Swaps in a minibinder against protein phosphatase PrpC

The target was protein phosphatase PrpC from Peptostreptococcaceae.

Target sequence: MRYEALSDIGNVRKVNEDFLGAELLDVSGKLTGIFVIADGMGGHNKGELASKIAVENTIKLLKEKIARGCSAEDTAFVIESIIKSYEDSNSKIMQMASNNAEYKGMGTTLTTAVILHNKLYIGNVGDSRCYIFRENKLQRLTNDNSLVQELVFKGLITEDEARVHPQRNLITRAVGLDEVLKVDIYENEVAKGDQILLTTDGLASMITSEDIQNVLTSSKSITDNCLVLVEKAKSNGGSDNISIINILI

Starting binder sequence: QRKYHIYIFKFTDTIALFLIYDENENTFKLRVKDVNTGDFVERTITEEEYEEFKALFIEIVRERRR

Computed backbone of the complex, before any changes:
């Protein structure tokens, strides 16, 4: 298992409020990966702090829990570890905001991938995304916690209408804003040669899933994938921060 | 792909409540956890109980904040 990561401020924003982190662990002779990506929000650079806290805290807690010798049959343990890391990150961000009025309203998206043996565990809050690329096909594994995605699920608009909707940037869940947190958990199987892609919305807002799939299909390396994808997003406007983790199983 | 949706309610410094929906099995669980020890009890509940607990716990947690 190898990975590459890239975070770019983009063409318009003055601060990069995205944050990402990655850890590879050798647990009893088996390679485990922890990958976290966050898109911070709250204005006046408050989002930079929120995304950093969430990513660093999530990696720290997951690393500590998983380093104790987790097996592939410990699905409940991995899922509970993700949930605990999200709960703790939410509490830390809220606590900091309550102690300092300058940070009131700060929050972040949070998308976590834990790869252990042949399993992929995903935790998600917000509209950052996890995809799998297998057999030249890109599949999104996560659902956006966004207004437009709710409208699509209710049958009120189409996917095409969602892409151009006036409120397409409105998220419905974030870490750090509410004592009540709802976390979506996804469990998948993975195999050698699969690629996993974590991204903030700065990528998908600028290029289509078909564009992403075409880049990955024609790619020679995961390093090239990150560079090409960021460059394509910037060429198509680069209106937001752009962050990517590309993982080769 | 398996999908789970998990509400987390931090009730007190010592009690956390979880409402767990397993989308593939269409099952609902209530978990009550001691935050300090990590010990918990968990039981399967009905969809009706899940919706009732969800509404109740959201109200309680948010009102206690005020």
């Amino acid at each position: 298992m190898r990975y590459e990561a890239l975070s770019d401020i983009g063409n318009v924003r003055k601060v990069n409020e995205d944050f990402l982190g990655a850890e590879l662990l050798d647990v009893s002779g088996k390679l485990t990966g922890i990958f976290v990506i966050a898109d911070g929000m709250g204005g006046h650079n408050k989002g930079e702090l929120a995304s950093k806290i969430a990513v660093e805290n999530t990696i720290k807690l997951l690393k500590e829990k998983i380093a104790r010798g987790c097996s592939a049959e410990d699905t409940a343990f991995v899922i509970e570890s993700i949930i605990k890391s999200y709960e703790d990150s939410n509490s830390k961000i809220m606590q900091m905001a309550s102690n300092n009025a300058e940070y009131k309203g700060m929050g972040t998206t949070l998308t976590t991938a834990v790869i252990l043996h042949n399993k992929l565990y995903i935790g998600n809050v917000g509209d950052s995304r996890c995809y799998i690329f297998r057999e030249n096909k890109l599949q999104r594994l996560t659902n956006d916690n966004s207004l437009v995605q709710e409208l699509v699920f209710k049958g009120l608009i189409t996917e095409d209408e969602a892409r151009v909707h006036p409120q397409r940037n409105l998220i419905t869940r974030a870490v750090g804003l509410d004592e009540v947190l709802k976390v979506d958990i996804y469990e998948n199987e993975v195999a050698k040669g699969d690629q996993i892609l974590l991204t903030t919305d700065g990528l998908a807002s600028m290029i289509t899933s078909e564009d992403i799939q075409n880049v990955l299909t024609s790619s020679k390396s995961i390093t090239d994938n990150c560079l090409v994808l960021v460059e394509k997003a910037k060429s198509n406007g680069g209106s937001d921060n752009i962050s990517i983790i590309n993982i080769l199983i | 792909q398996r999908k789970y949706h998990i509400y987390i309610f931090k009730f007190t410094d010592t009690i956390a409540l979880f409402l767990i929906y397993d989308e593939n099995e269409n099952t609902f669980k209530l978990r009550v956890k001691d935050v300090n020890t990590g010990d918990f009890v968990e039981r399967t509940i009905t969809e009706e109980e899940y919706e009732e607990f969800k509404a109740l716990f959201i109200e309680i947690v948010r009102e206690r904040r005020r």

All structures and binding effects described here were predicted by computer, not measured at the bench.

1. In silico, the binder swap R62K raised affinity for the target. In the binder's helix, R62 had formed a salt bridge with target D178, whereas lysine found no lasting partner. Elsewhere, binder I6 gained packing against target I185 and binder F9 against target E179, while binder V61 left target V180 and binder K33 came near the like-charged target K84. Better seating of the first strand may have outweighed the lost bridge. This candidate became the running best.

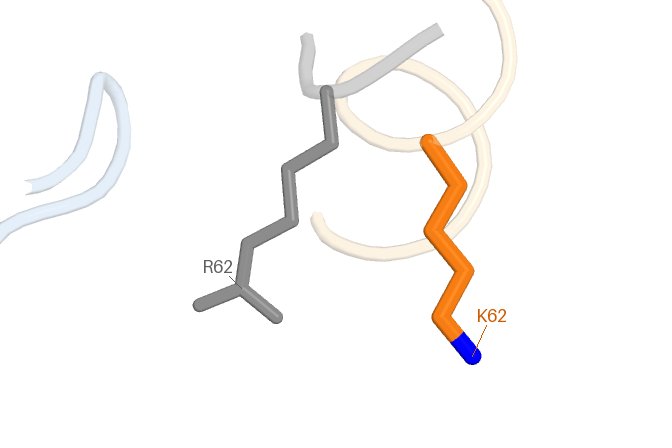
R62K with the old binder laid onto the new pose, the old side chain gray and the new one orange; target residues, blue in close-ups, are too distant to appear here. In every panel, a dashed line is a polar contact in that particular model; the text follows the consensus of the predictions, so the two can differ.

2. A16L with V35I was predicted to improve binding. On the binder's second strand, A16 had only grazed target E87, and the longer leucine packed against it, plausibly using the carbon stretch of the glutamate side chain. Loop position 35 had no stable contact before or after. Binder K33 lost both a salt bridge to target E87 and its unfavorable approach to target K84. The new packing was the likeliest explanation, though neither swap was tested alone. Both were carried forward.

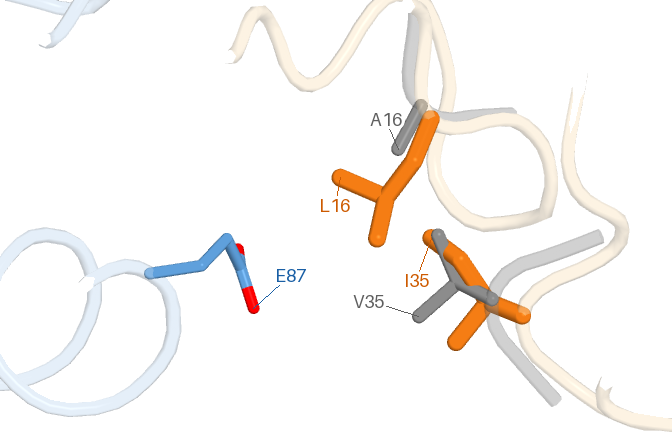
A16L and V35I, shown with target E87.

3. Taken as a pair, F9S and R31Y appeared to disfavor binding strongly in the prediction. No reliable bound arrangement emerged, so only the old contacts offered clues. F9, on the binder's first strand, had rested on target E179 and V180, and R31, on its third, had formed a salt bridge with target E80. Serine removed a broad nonpolar surface and tyrosine removed a positive charge, and either could have done the damage. The running best stood.

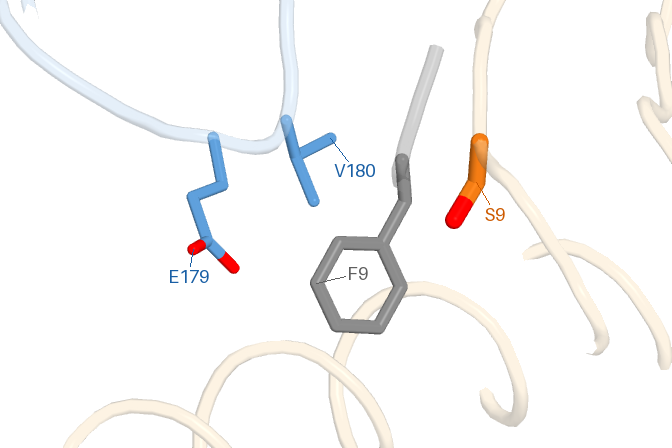
F9S, shown with target E179 and V180.

4. The model suggested that R2E with I6A greatly hindered recognition of the target. Both positions lay on the binder's first strand, where R2 had hydrogen-bonded backbone to backbone with target E187, and I6 with target V183. I6 had also packed against target I83. The candidate could not be placed with confidence. Alanine may have left a hydrophobic gap, and glutamate may have been repelled by target E187. Neither swap was kept.

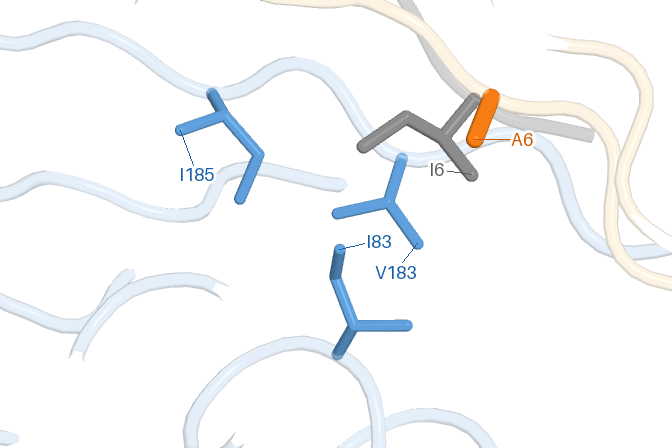
I6A laid onto the earlier design's pose, with target I83, V183 and I185.

5. H5E, I8V, F18L and R64L together: a probable impairment of predicted binding. Binder position 5 traded a hydrogen bond to target D184 for packing and a salt bridge with target K182, which left its new negative charge beside D184. Binder V8 kept the isoleucine's contacts, but L18 only brushed target I83, where phenylalanine had packed. In the helix, L64 gave up a salt bridge to target E179, which binder F9 also left. New bridges from binder K10 to target E87 and binder K33 to target E80 apparently did not compensate, and the candidate was dropped.

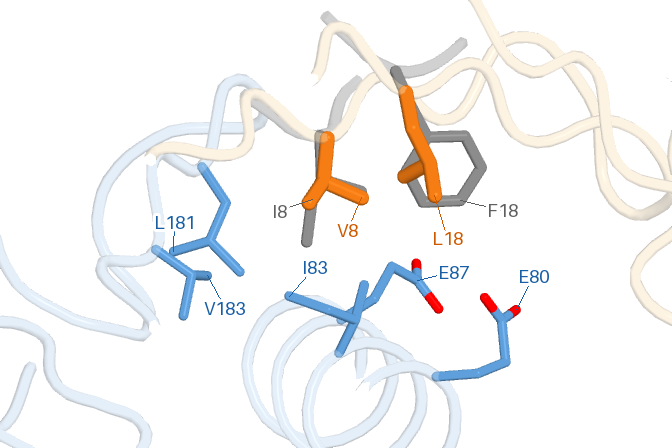
I8V and F18L, shown with target E80, I83, E87, L181 and V183.

6. In silico, K3I, F9L, F18L and I45V together raised affinity. Three of these binder positions kept their partners: I3 lay against target Y186, L9 against target E179 and V180, and L18 against target I83. Loop position 45 stayed out of contact. Around them, binder Y7 gained a hydrogen bond to target K182, binder K33 a salt bridge to target E80, and binder F57 packing on target V180, while binder Q1 left target Y186. The aliphatic side chains may have fitted these surfaces more snugly, but no single swap could be credited. All four entered the running best.

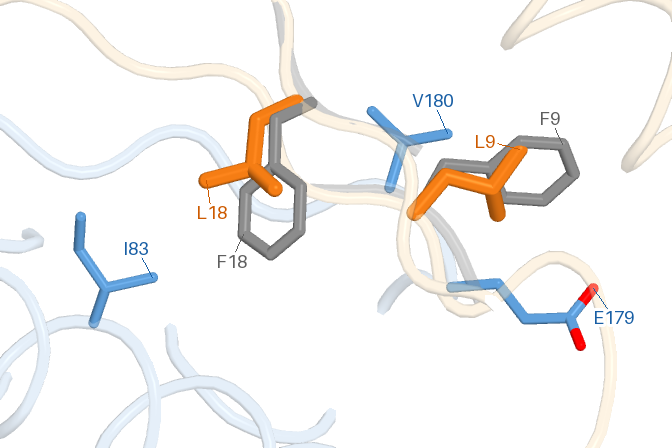
F9L and F18L, shown with target I83, E179 and V180.

7. H5E was predicted to impair binding by a large margin. As in candidate 5, the glutamate packed and paired with target K182, but it lost histidine's hydrogen bond to target D184 and put one carboxylate near another. Because the swap came alone, the cost could be assigned to binder position 5. The repulsion and the lost bond seemed to outweigh the new salt bridge, a good reason to check every neighbor of an added charge. Histidine stayed.

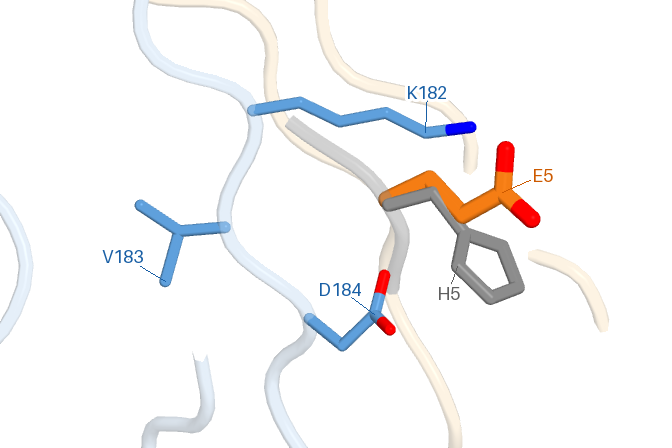
H5E, shown with target K182, V183 and D184.

8. Taken as a group, Q1R, R31K, I35V and F57Y appeared to disfavor modelled binding heavily. Binder Q1 had hydrogen-bonded to target N188 and the backbone of target L141, and arginine hardly reached either. Binder K31 kept the bridge to target E80 and V35 picked up target K84, but Y57 largely slipped off target V180. Binder Y7 also lost its hydrogen bond and binder L18 its packing. The loosened N-terminus was one plausible cause among several, and the running best was unchanged.

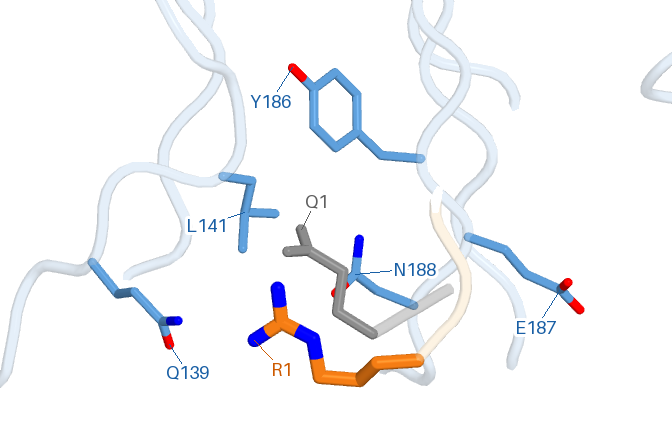
Q1R, shown with target Q139, L141, Y186, E187 and N188.

9. The model suggested that I8V had little effect on recognition. Valine, also β-branched and well suited to a strand, preserved the packing on target I83 and E87 and the backbone bond to target L181, and added packing on L181. The hydrogen bond from binder Y7 to target K182 and the contact of binder L18 with target I83 disappeared, hinting that neither was essential. The running best kept I8.

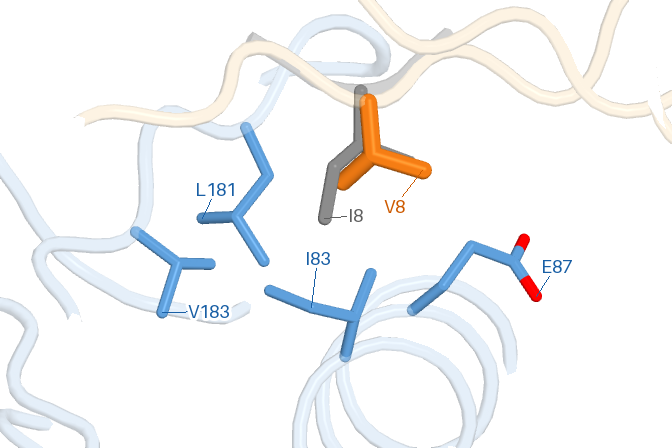
I8V, shown with target I83, E87, L181 and V183.

10. V61A: a probable wash for predicted binding. This helix residue of the binder had packed on target E179, and alanine merely skimmed it. Binder R64 now packed there instead, and binder R65 formed a salt bridge with target D178, while binder L18 left target I83. The helix neighbors may have covered for the smaller side chain. The swap was not adopted.

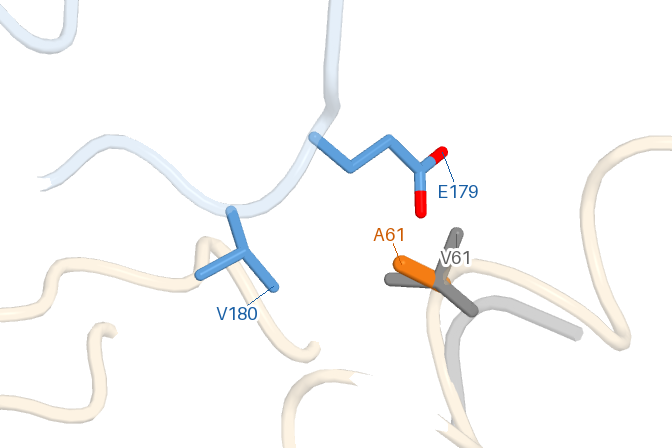
V61A, shown with target E179 and V180.

11. In silico, R2Y with R31K lowered affinity sharply. The contacts did not explain it: binder Y2 kept the backbone bond to target E187, binder K31 kept the bridge to target E80, and binder Q1 even regained packing on target Y186. Arginine may have suited one or both acidic neighborhoods better, and R31K had also been part of candidate 8. Both arginines were retained.

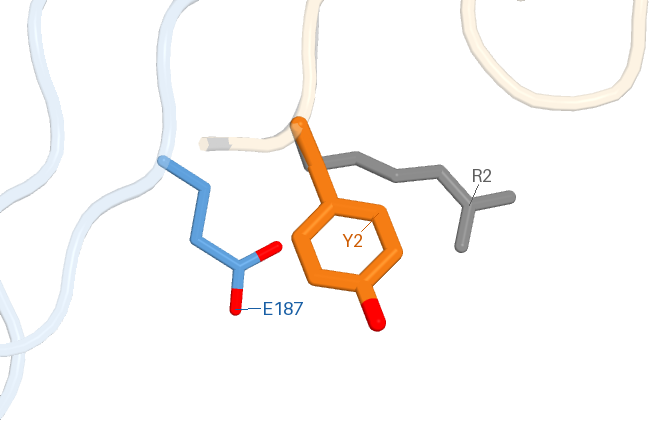
R2Y, shown with target E187.

12. I8V with T44E probably made no real difference to computed binding. Binder V8 again held its contacts with target I83, E87 and L181, with the same losses at binder Y7 and L18 as in candidate 9. Position 44, on the binder's fourth strand, did not engage the target as either residue, which likely explained why the added charge was tolerated. Neither swap was carried forward.

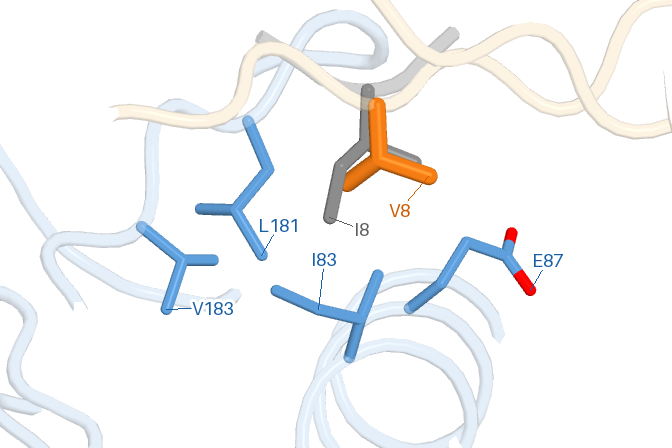
I8V in this candidate, with target I83, E87, L181 and V183.

13. Taken together, Q1H, I8F, L9S and V61L appeared to disfavor predicted binding severely. The model gave no trustworthy complex. In the binder, histidine may have broken Q1's hydrogen bonds, phenylalanine may have crowded the spot beside target I83 and E87, and leucine may have disturbed V61's fit on target E179. Serine at position 9 removed the nonpolar cover for target E179 and V180, as in candidate 3, though again not in isolation. The candidate was discarded.

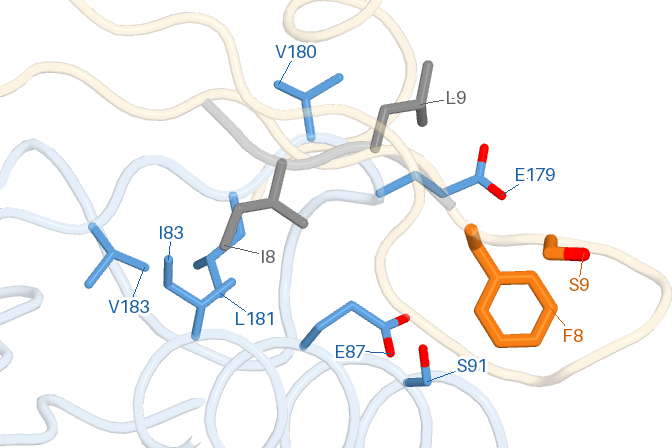
I8F and L9S laid onto the earlier design's pose, with target residues including I83, E87, E179 and V180.

14. The model suggested that R2L, L9Y, L16E and R31V badly hindered recognition. Binder L2 kept its backbone bond to target E187 and added packing, and Y9 still covered target E179 and V180. The electrostatics looked more suspect: binder E16 sat near the equally negative target E87, V31 could not bridge to target E80, and binder R64 lost its bridge to target E179, although binder R65 gained one to target D178. Binder L18 and F57 also lost their packing. The running best held.

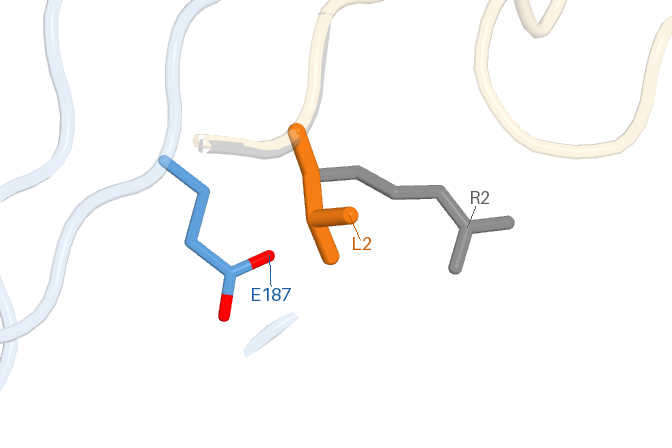
R2L, shown with target E187.

15. K10D, L18F, K33S and F57W together: a probable large impairment of modelled binding. Binder K10 had lain against target E87, but aspartate made no lasting contact, and binder L16 left E87 too. Binder S33 reduced a salt bridge with target E80 to a hydrogen bond. The larger aromatics still packed, F18 on target E80 and I83 and W57 on target V180, while nearby contacts shuffled. Losing two positive charges opposite an acidic helix face was a reasonable, unproven explanation. None of the swaps was kept.

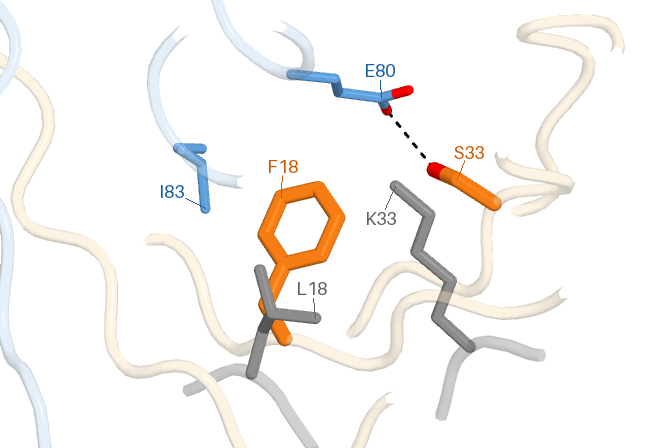
L18F and K33S, shown with target E80 and I83.

16. In silico, Q1T, R2V, H5G and L18V lowered affinity steeply. With no dependable pose, the new contacts were unknown. Glycine removed the side chain that had bonded to target D184, and it generally destabilizes strands. The shorter T1 and V18 of the binder may have fallen short of target N188 and I83, respectively, and V2 removed a positive charge near target E187. This candidate was also set aside.

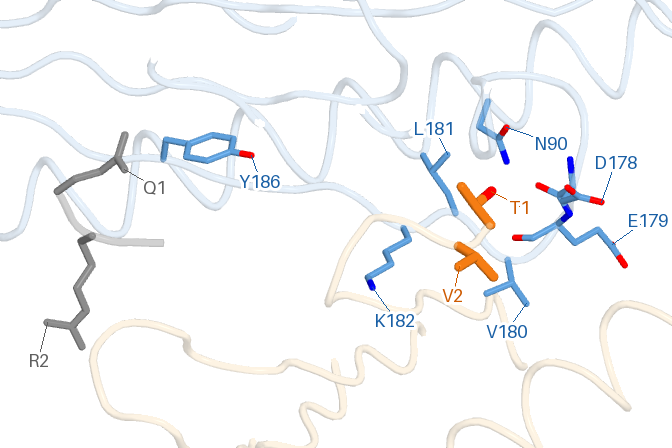
Q1T and R2V laid onto the earlier design's pose, with target residues including E179, V180, K182 and Y186.

17. Taken on its own, T27I appeared binding-neutral in the prediction. This position on the binder's third strand made no persistent target contact as threonine or isoleucine, so the extra hydrophobic surface presumably had nothing on the target to meet. T27 stayed.

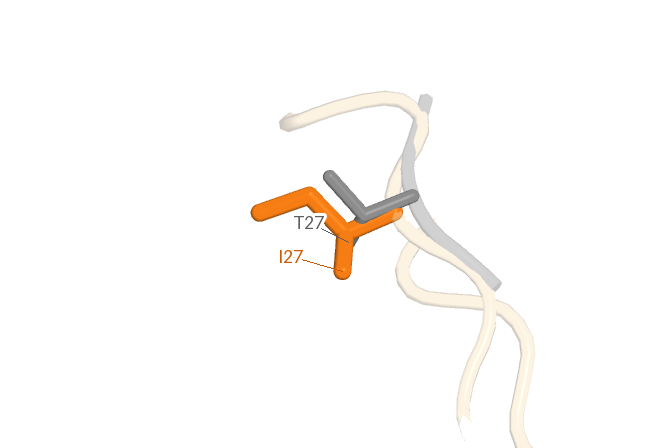
T27I, with no target residue near enough to be drawn.

The overall best was candidate 6, which carried K3I, F9L, A16L, F18L, V35I, I45V and R62K. It was predicted to bind far better than the starting design, with a confidently modelled interface.

Final binder sequence: QRIYHIYILKFTDTILLLLIYDENENTFKLRVKDINTGDFVERTVTEEEYEEFKALFIEIVKERRR

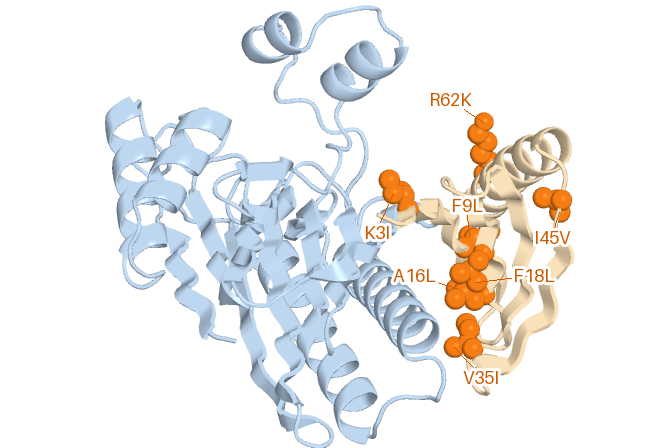
The whole final complex, with the target pale blue, the binder pale orange and side chains that differ from the start as orange spheres.

For this target, the predictions favored a binder whose first strand paired with the target's strand, through backbone bonds from binder R2, Y4, I6 and I8 to target E187, I185, V183 and L181. Hydrophobic side chains at binder positions 4, 6 and 8 covered target I79 and I83, with isoleucine or valine serving about equally at 8. The preferred design added nonpolar packing from binder I3 on target Y186, L9 on target E179 and V180, L16 on target E87 and L18 on target I83.

Around that core, the predictions favored hydrogen-bonding side chains, with binder Q1 at target L141 and N188 and binder H5 at target D184. They also favored positive ones facing the target's acids, with binder R31 and K33 at target E80, K10 at target E87 and R64 at target E179. Binder positions 27, 44 and 61 tolerated isoleucine, glutamate and alanine, respectively. The clearest thing to avoid was glutamate at binder position 5. Combined swaps, which gave less certain evidence, also argued against acids at 10 or 16, small residues at 6 or 9, and replacing Q1, R2 or R31, even when lysine preserved the salt bridge at 31.